Reading a minibinder's interface with a NADAR domain protein

Our starting design is a helical minibinder of 84 residues, set against a NADAR domain-containing protein from Thermodesulfobacteriota. Every structure and every change in binding here comes from computation, and none has been measured.

The target: MMSSFKEQYDCIMNNRLDVNSLKKEVEYNKNDCAFFFTKDDPNWLLSNMAGKMPVFYSRSKQWNSSEQLYQATKYPPGTLCVPESAHHNNSVEPDVRKRIEAATNARGAKMTQKCAVSAGLVRKDWDDPDWEIRIYSMLWVLELKLRYNPSTFGKVLRETGTKDIVEISKKDAFWGCHVYGGKLEGQNVLGKLLMMVRDRAPEIKSGEFSHPTGFLLTEGGGAE

The starting binder: MSDELDKKFDEVFNLIDELIEKNNGKLTEEDIDEIVKFVAEGLSPKLFKEFAKEMKEELEELADEYPNANLDELIKKLEEKAKE

Predicted complex (target, then binder):
């Protein structure tokens, strides 16, 4: 455990993202960017909620979506929480990551972890302003999405060309942007990470690129 | 039992996605009634109320993705059922 924490720390410090730059508020003209918001948008496949884009890590374990893998990284391995409604049934899987992995729908995966969120079991550094582990986790998950879905996700990503990529969100100006007339305003961290992945696509698709943060966020520090 | 509840969360959103796709992007009144009935199966009124409360935020996000899918009516019907 102590060595595992030190390994996570050392790996992050050796691959530190410019978190402050990624978190800067930005503004875009909607007509000048590649945006996604609803299922009918041309760039919808850039959303982590878009289905039929499985990802793999550790012993060829398939996750039905990048969103599920992202959600699982919120918890240290072996985090146990049983929903209060289930305390009388020993057949409930207590491991939060395993329940998230078993889900066949990304929103079902979000629902099954709510007890763990309420109990404060999300890793302490998840959204800490200095660490922002959620950004490292999202970057890793997007790299896997590209690596395992090059003809779908990768094609849409490449076709954005040199445009700024923007997630439109009514709720979350951290990952995306709000709409104000013909403008999109927010931190757009997801869009910025997508542009970073676009810039590194050849290395990621070839398997020559391995993000060390993924090592720290997976089962027992396993590969990729 | 709680294994069934975890499956219910997952299955409800699968059912919603299937019905939206089947009906070309929009839930019918019959679809909404089917979803509400499915959520209510095997749940006490207390558990239904908690389940519906937990679902609301995720359904609102889903409604943003499917703006014309009649998901606001689904949310309304779930809230109405929770008052019973």
């Amino acid at each position: 455990m102590m060595s595992s924490f030190k390994e996570q720390y050392d790996c992050i410090m050796n691959n530190r993202l410019d978190v402050n730059s990624l978190k800067k508020e930005v503004e875009y003209n909607k007509n000048d960017c590649a945006f996604f918001f609803t299922k009918d948008d041309p760039n919808w496949l850039l959303s982590n909620m878009a289905g039929k884009m499985p990802v793999f890590y550790s012993r060829s374990k398939q996750w039905n979506s990048s969103e599920q893998l992202y959600q699982a990284t919120k918890y240290p391995p072996g985090t146990l929480c049983v929903p209060e409604s289930a305390h009388h049934n020993n057949s409930v899987e207590p491991d939060v990551r395993k329940r998230i992995e078993a889900a066949t729908n990304a929103r079902g995966a979000k629902m099954t972890q709510k007890c763990a969120v309420s109990a404060g079991l999300v890793r302490k550094d998840w959204d800490d302003p200095d660490w922002e582990i959620r950004i490292y986790s999202m970057l890793w998950v997007l790299e896997l999405k590209l690596r395992y879905n090059p003809s779908t996700f990768g094609k849409v990503l490449r076709e954005t060309g040199t445009k700024d990529i923007v997630e439109i969100s009514k709720k979350d100006a951290f990952w995306g942007c709000h709409v104000y007339g013909g403008k999109l305003e927010g931190q757009n961290v997801l869009g910025k990470l997508l542009m970073m992945v676009r810039d590194r696509a050849p290395e990621i698709k070839s398997g020559e690129f391995s993000h060390p943060t993924g090592f720290l966020l997976t089962e027992g520090g396993g590969a990729e | 039992m709680s294994d069934e509840l975890d499956k219910k969360f997952d299955e409800v959103f699968n059912l919603i996605d299937e019905l939206i796709e089947k009906n070309n992007g929009k839930l019918t009144e019959e679809d909404i009634d089917e979803i509400v009935k499915f959520v209510a199966e095997g749940l006490s009124p207390k558990l239904f109320k908690e389940f519906a409360k937990e679902m609301k935020e995720e359904l609102e996000e889903l409604a943003d993705e499917y703006p014309n899918a009649n998901l606001d009516e689904l949310i309304k019907k779930l809230e109405e059922k929770a008052k019973e």

The binder sits on its first and third helices. From the first, Phe9 and Phe13 lie against the target's Met111 and Arg107, while Asp10, Asn14 and Asp17 hydrogen-bond to the target's Thr104–Asn105 loop. From the third, Glu58, Glu61 and Glu65 form salt bridges in the target's Arg107 and Lys110 patch. Each mutant changes the binder and is compared with the incumbent, the best design so far.

How does the Glu50Gln mutant bind compared with the starting design?

Result: It is predicted to bind more tightly, and becomes the incumbent. Glu50, in the third helix, has no steady contact, whereas glutamine settles against the target's Glu84 and Ser85. The binder's Leu5, Phe9 and Leu47 also gain contacts along that loop. Removing a negative charge near the target's Glu84 plausibly lets the surfaces close.

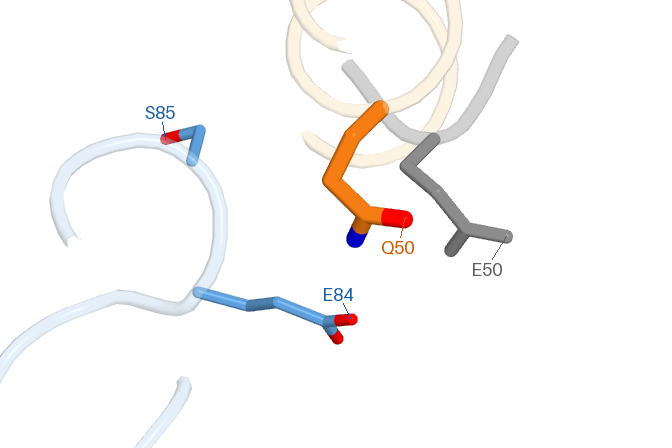
Glu50Gln beside the target's Glu84 and Ser85, with the old side chain gray, the new one orange and target residues blue. In every panel, a dashed line is a polar contact in that particular model; the text counts only contacts that most of the models share.

Does Gln50His make the binder stick better?

Result: No, predicted binding stays roughly where it was, so we keep glutamine. Histidine touches the same target residues, Glu84 and Ser85. Elsewhere, the binder's Glu57 gains a salt bridge to the target's Lys171, while its Glu54 loses a hydrogen bond. Either largely neutral, polar side chain seems to suit.

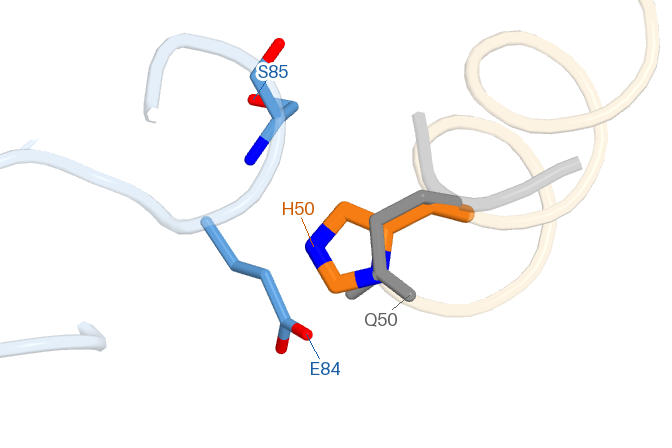
Gln50His with the target's Glu84 and Ser85.

True or false: Glu58Asp costs the binder some binding?

Result: True, the predicted loss is large. Glu58 bridges to the target's Arg107, Lys110 and Lys114 and leans on its Met111. With aspartate, no reliable bound structure emerges. The charge is the same but the side chain is a carbon shorter, so reach probably matters.

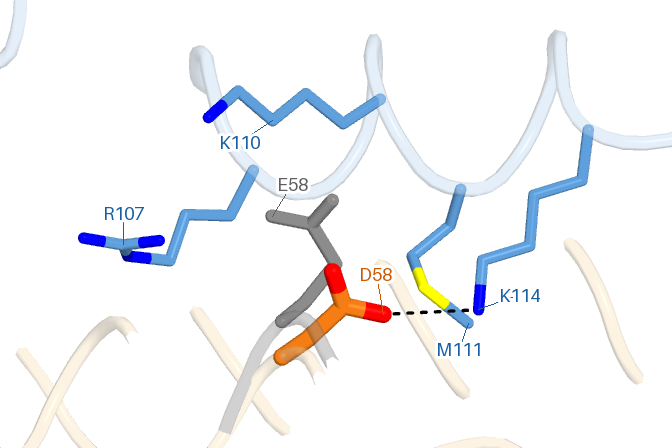
Glu58Asp with the target's Arg107, Lys110, Met111 and Lys114.

What does Asn14Asp do to affinity?

Result: It lowers the predicted affinity sharply. Aspartate still hydrogen-bonds to the target's Thr104 and Asn105, but the binder's Asp17 loses its bond, and its Leu47 and Glu58 lose some packing. Another acid between the binder's Asp10 and Asp17 may be unwelcome, though the contacts hardly explain so large a drop.

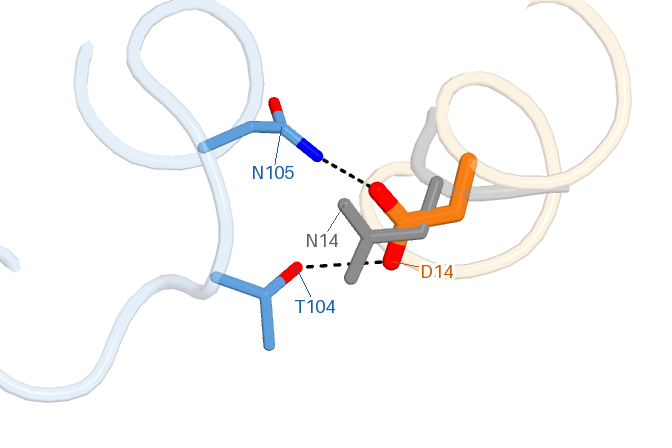
Asn14Asp with the target's Thr104 and Asn105.

Does Asp10Met make this a weaker binder?

Result: Yes, it is predicted to be weaker. Methionine keeps the contact with the target's Ala103 but cannot replace aspartate's hydrogen bond to the backbone of Thr104, which likely helps locate the first helix. The binder's Leu62 also leaves the target's Arg107.

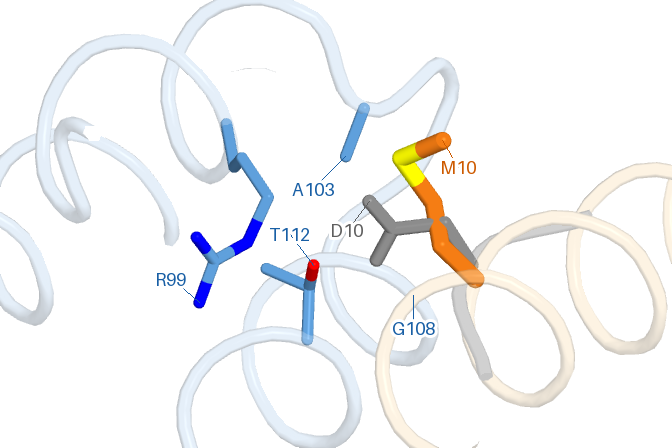
Asp10Met, with the old binder laid onto the new pose, near the target's Arg99, Ala103, Gly108 and Thr112.

Can you tell me whether Phe13Leu improves affinity?

Result: No, computed affinity drops. The ring spans the target's Asn105, Arg107 and Met111, while leucine reaches only Arg107. The start of the binder's first helix finds new contacts, but its Asp17 loses a hydrogen bond. A broad, flat side chain appears to fit here better.

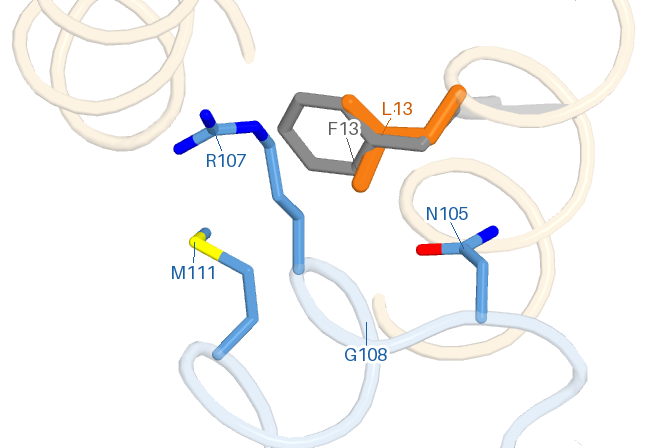
Phe13Leu with the target's Asn105, Arg107, Gly108 and Met111.

How does the Phe9Leu mutant compare with the incumbent?

Result: It is expected to bind more weakly. Phe9, a turn before Phe13, touches the target's Pro83, Met111 and Thr112, and leucine retains only Met111. The binder's Leu47 also slips off the target's Ser85. A short, branched side chain may fill this space poorly.

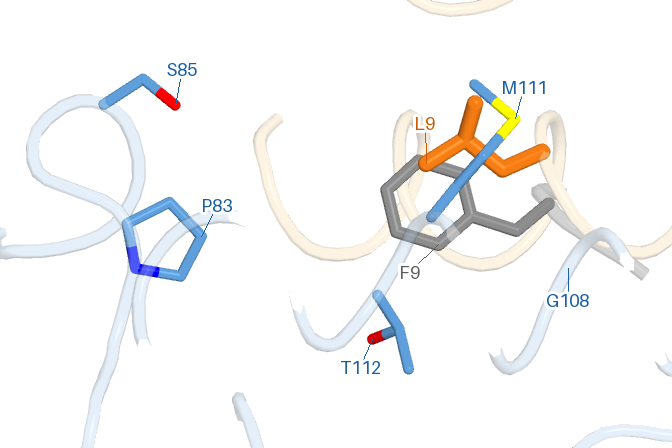
Phe9Leu with the target's Pro83, Ser85, Gly108, Met111 and Thr112.

Would Glu54Phe help the binder hold on?

Result: No, it makes predicted binding worse. Glutamate hydrogen-bonds to the target's Ser85, whereas the ring lies against the target's Met111 and Lys114. The binder's Phe13 meanwhile loses Met111, and its Leu5 and Phe9 lose contacts too. The added hydrophobic contact seems to come at the expense of existing ones.

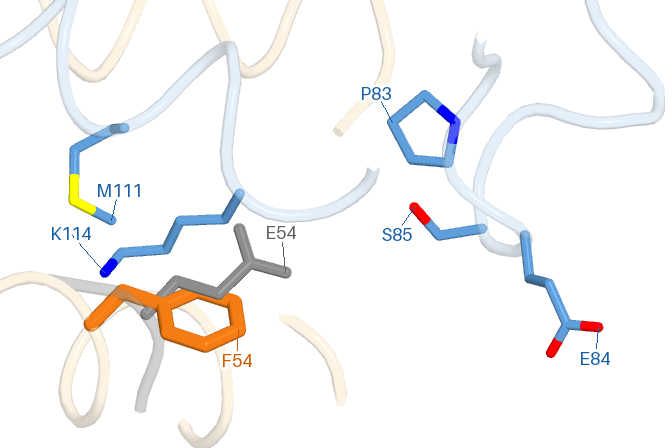
Glu54Phe with the target's Pro83, Glu84, Ser85, Met111 and Lys114.

True or false: Leu5Tyr gives up some binding?

Result: False, predicted binding is retained, but with no gain we keep leucine. Leu5 touches the target's Ser85 and Ala86, and tyrosine only Ser85. Some packing is lost elsewhere, while the binder's Glu21 gains a salt bridge to the target's Lys52. This end of the first helix seems to have room for a ring.

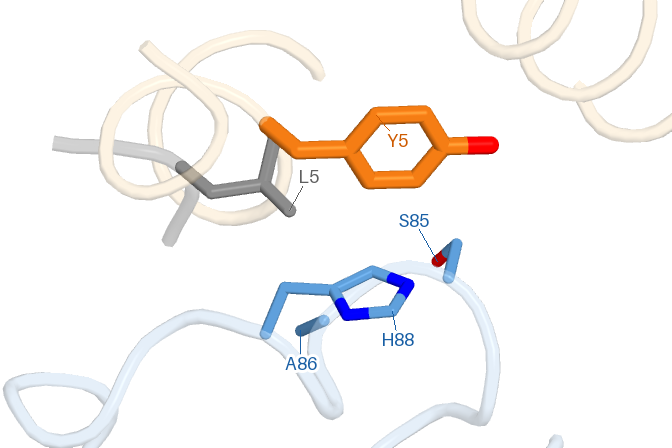
Leu5Tyr with the target's Ser85, Ala86 and His88.

What happens to affinity with Asn14Ile?

Result: The predicted affinity falls. Isoleucine rests against the target's Thr104, but its side chain cannot make asparagine's hydrogen bonds to Thr104 and Asn105. The binder's Asp17 and Glu54 lose hydrogen bonds as well. Together with the aspartate mutant, this suggests a site for something polar yet uncharged.

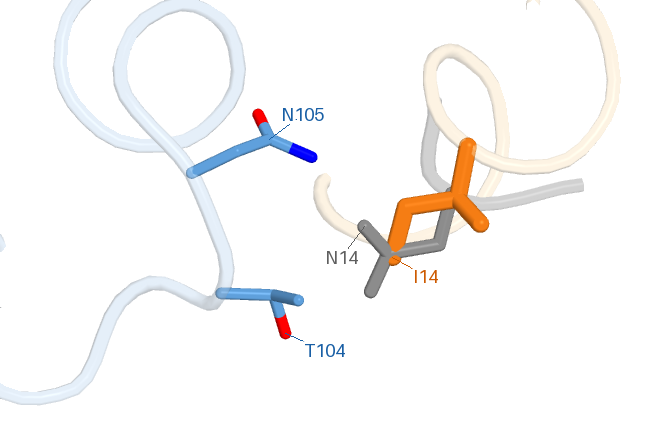
Asn14Ile with the target's Thr104 and Asn105.

Does Phe9Arg weaken the binder?

Result: No, computed binding is essentially unchanged, and Phe9 stays. Like leucine, arginine keeps the target's Met111 and loses Pro83 and Thr112, and it also brings a positive charge near the target's Arg99. Its length may compensate, but the contacts do not explain why it fares better than leucine.

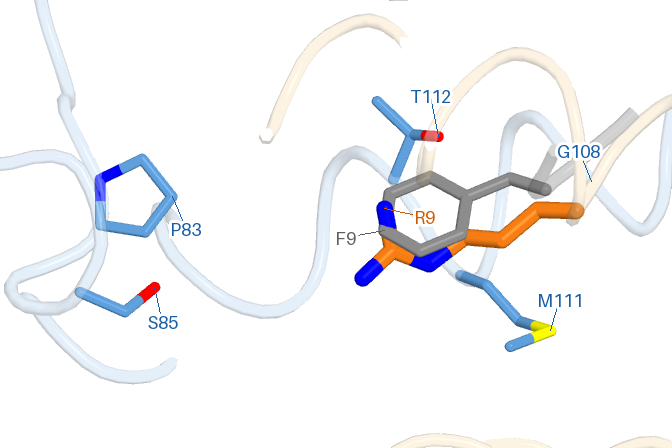
Phe9Arg with the target's Pro83, Ser85, Gly108, Met111 and Thr112.

Is affinity improved by Asp3Arg?

Result: No, predicted affinity is steady, and the incumbent stands. Aspartate only grazes the target's Asn89 and Ser91, and arginine only grazes Ser91 and Val92. Although the binder's Leu5, Phe9 and Phe13 shed some packing, the position is probably too peripheral for its charge to matter.

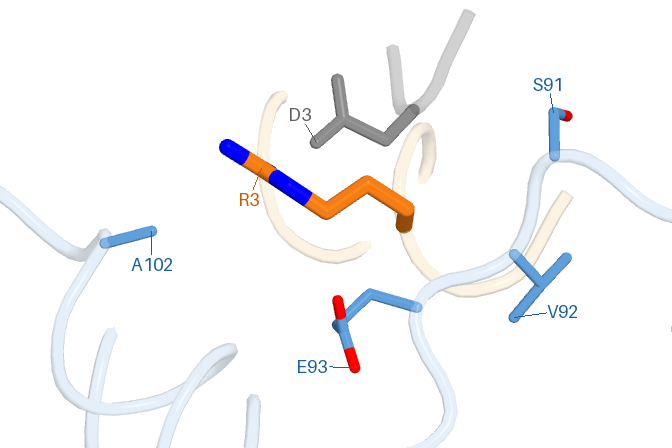
Asp3Arg, with the old binder laid onto the new pose, near the target's Ser91, Val92, Glu93 and Ala102.

How does Phe13Lys bind next to the incumbent?

Result: It is predicted to bind far more weakly. The ring's contacts with the target's Asn105, Arg107 and Met111 give way to a complex that cannot be modelled with confidence. Lysine lacks the flat surface and would put a positive charge beside the target's Arg107, and both may hurt.

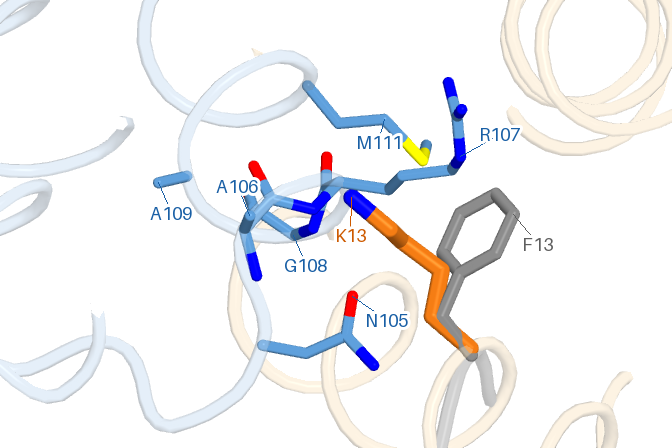
Phe13Lys, laid onto the earlier design's pose, with the target's Asn105, Arg107, Gly108 and Met111 among the residues drawn.

Does Glu54Asn make the binder grip better?

Result: No, predicted binding worsens. The shorter asparagine loses the hydrogen bond to the target's Ser85 and merely brushes its Met111 and Lys114. The binder's Phe9 also leaves the target's Pro83. Since phenylalanine loses ground here too, glutamate's combination of reach and charge seems useful.

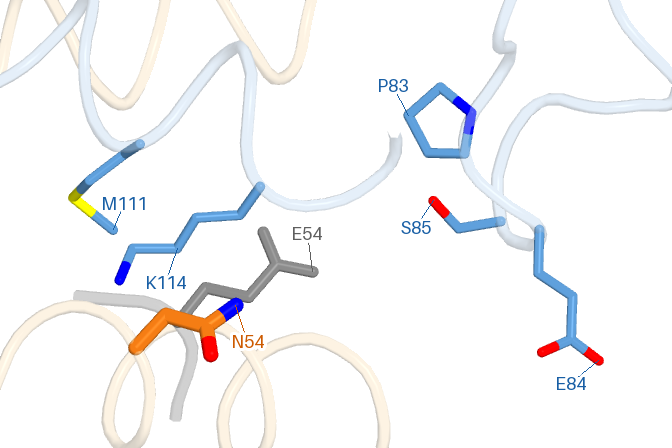
Glu54Asn with the target's Pro83, Glu84, Ser85, Met111 and Lys114.

True or false: Asp31Thr sacrifices binding?

Result: False, it gains predicted binding and becomes the incumbent, with Gln50 carried along. Position 31 is in the second helix, where neither side chain steadily touches the target. Yet the binder's Gln50 and Glu54 gain hydrogen bonds to the target's Glu84, and its Leu5 meets the target's Asn89. The effect is presumably indirect, and the contacts do not reveal how it arises.

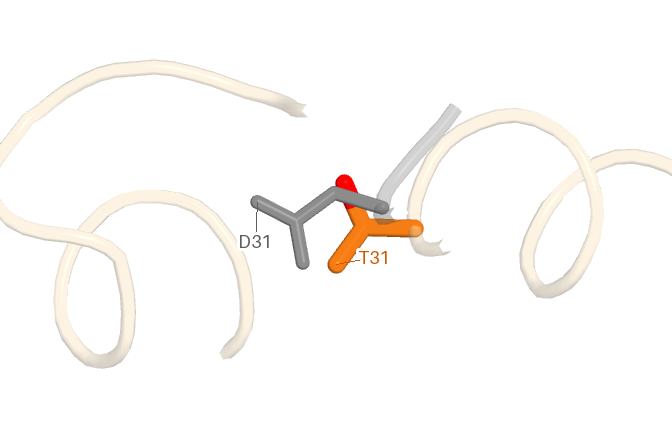
Asp31Thr, with no target residue close enough to be drawn.

What does Phe13Asn do to affinity?

Result: It greatly lowers the predicted affinity. In this incumbent the ring covers the target's Asn105, Arg107, Gly108 and Met111, and with asparagine no dependable placement is found. Asparagine is neutral, so charge repulsion cannot be the whole story at this position. Loss of the large nonpolar face is the likelier common cause.

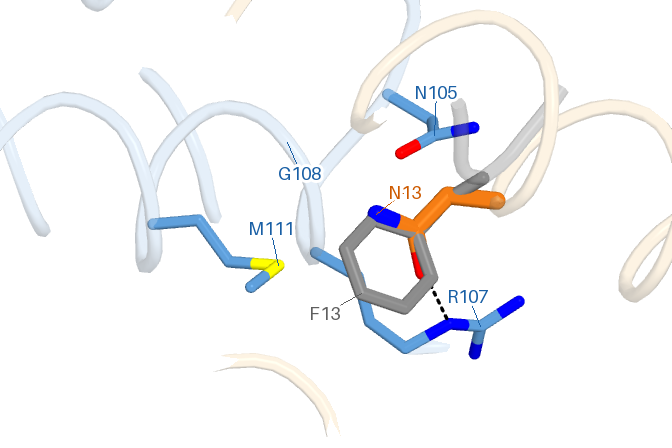
Phe13Asn with the target's Asn105, Arg107, Gly108 and Met111.

Is the Asp17Trp mutant a weaker binder?

Result: Yes, it is predicted to be much weaker. Asp17 forms a salt bridge with the target's Lys39 and a hydrogen bond with its Asn105. With tryptophan, the binder's position is too uncertain to read contacts from. A bulky, uncharged ring probably forfeits both interactions and may crowd the site.

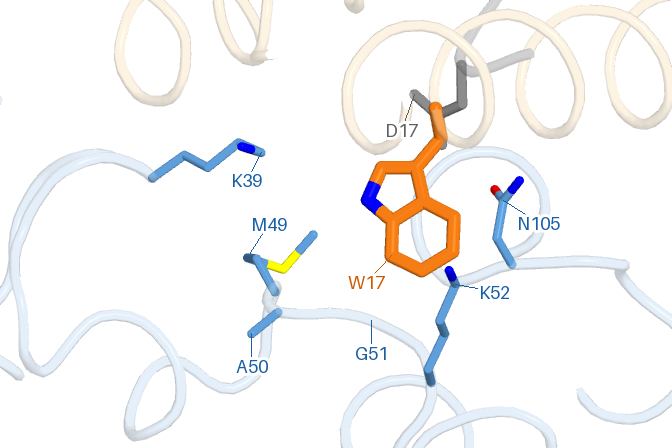
Asp17Trp with the target's Lys39, Met49, Lys52 and Asn105 among the residues drawn.

Can you say whether Leu62Tyr improves affinity?

Result: Yes, computed affinity improves, and this mutant becomes the incumbent. Leucine, in the third helix, only skims the target's Lys39 and Arg107, whereas tyrosine rests against Arg107. An aromatic face suits arginine's flat, charged group, which may outweigh the packing that the binder's Glu58 loses and a hydrogen bond that its Asp10 gives up.

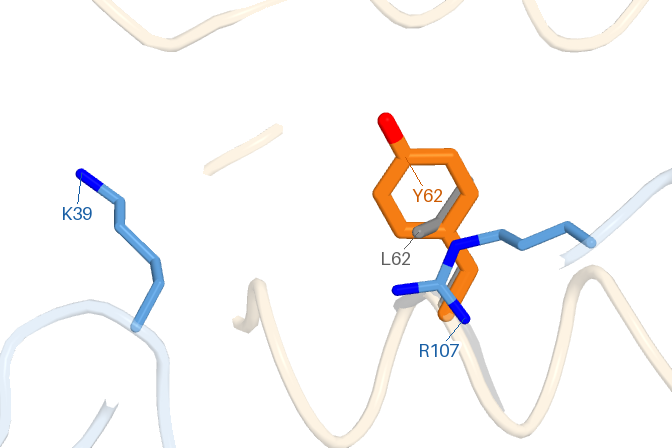
Leu62Tyr with the target's Lys39 and Arg107.

The best design overall is therefore Asp31Thr + Glu50Gln + Leu62Tyr. It has a confidently modelled interface and is predicted to bind far better than the start.

Its sequence: MSDELDKKFDEVFNLIDELIEKNNGKLTEETIDEIVKFVAEGLSPKLFKQFAKEMKEELEEYADEYPNANLDELIKKLEEKAKE

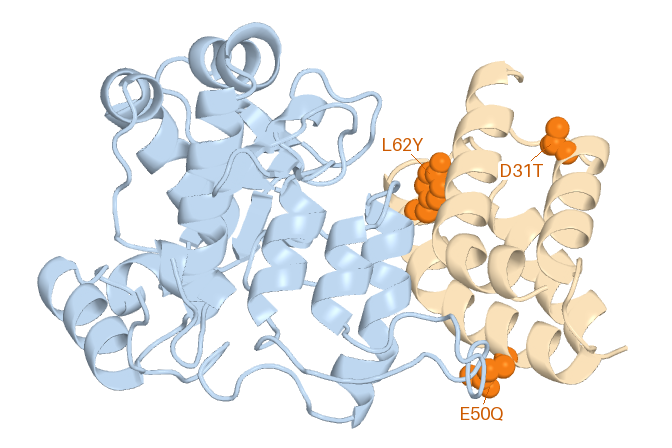
The whole final complex, with the target pale blue, the binder pale orange and the side chains that differ from the start as orange spheres.

So what does this target want from a binder? Around its Arg107 and Met111, the predictions favor aromatic side chains, above all the binder's Phe13, with Tyr62 alongside. Position 9 accepts phenylalanine or arginine better than leucine. Facing the target's Arg107 and Lys110, they favor the full length of Glu58, and the untested Glu61 and Glu65 supply further salt bridges.

At the target's Thr104–Asn105 loop, the predictions favor the binder's Asp10, a neutral Asn14 and Asp17. At the target's Glu84–Ser85 loop, they favor glutamine or histidine at binder position 50 and glutamate at 54. Thr31 helps from a distance, while positions 3 and 5 tolerate the changes tried.

The predictions argue against shortening Glu58 or Glu54, adding an acid at 14 or restoring one at 50, giving up the ring at 13, and trading the interface's hydrogen-bonding side chains for hydrophobic bulk.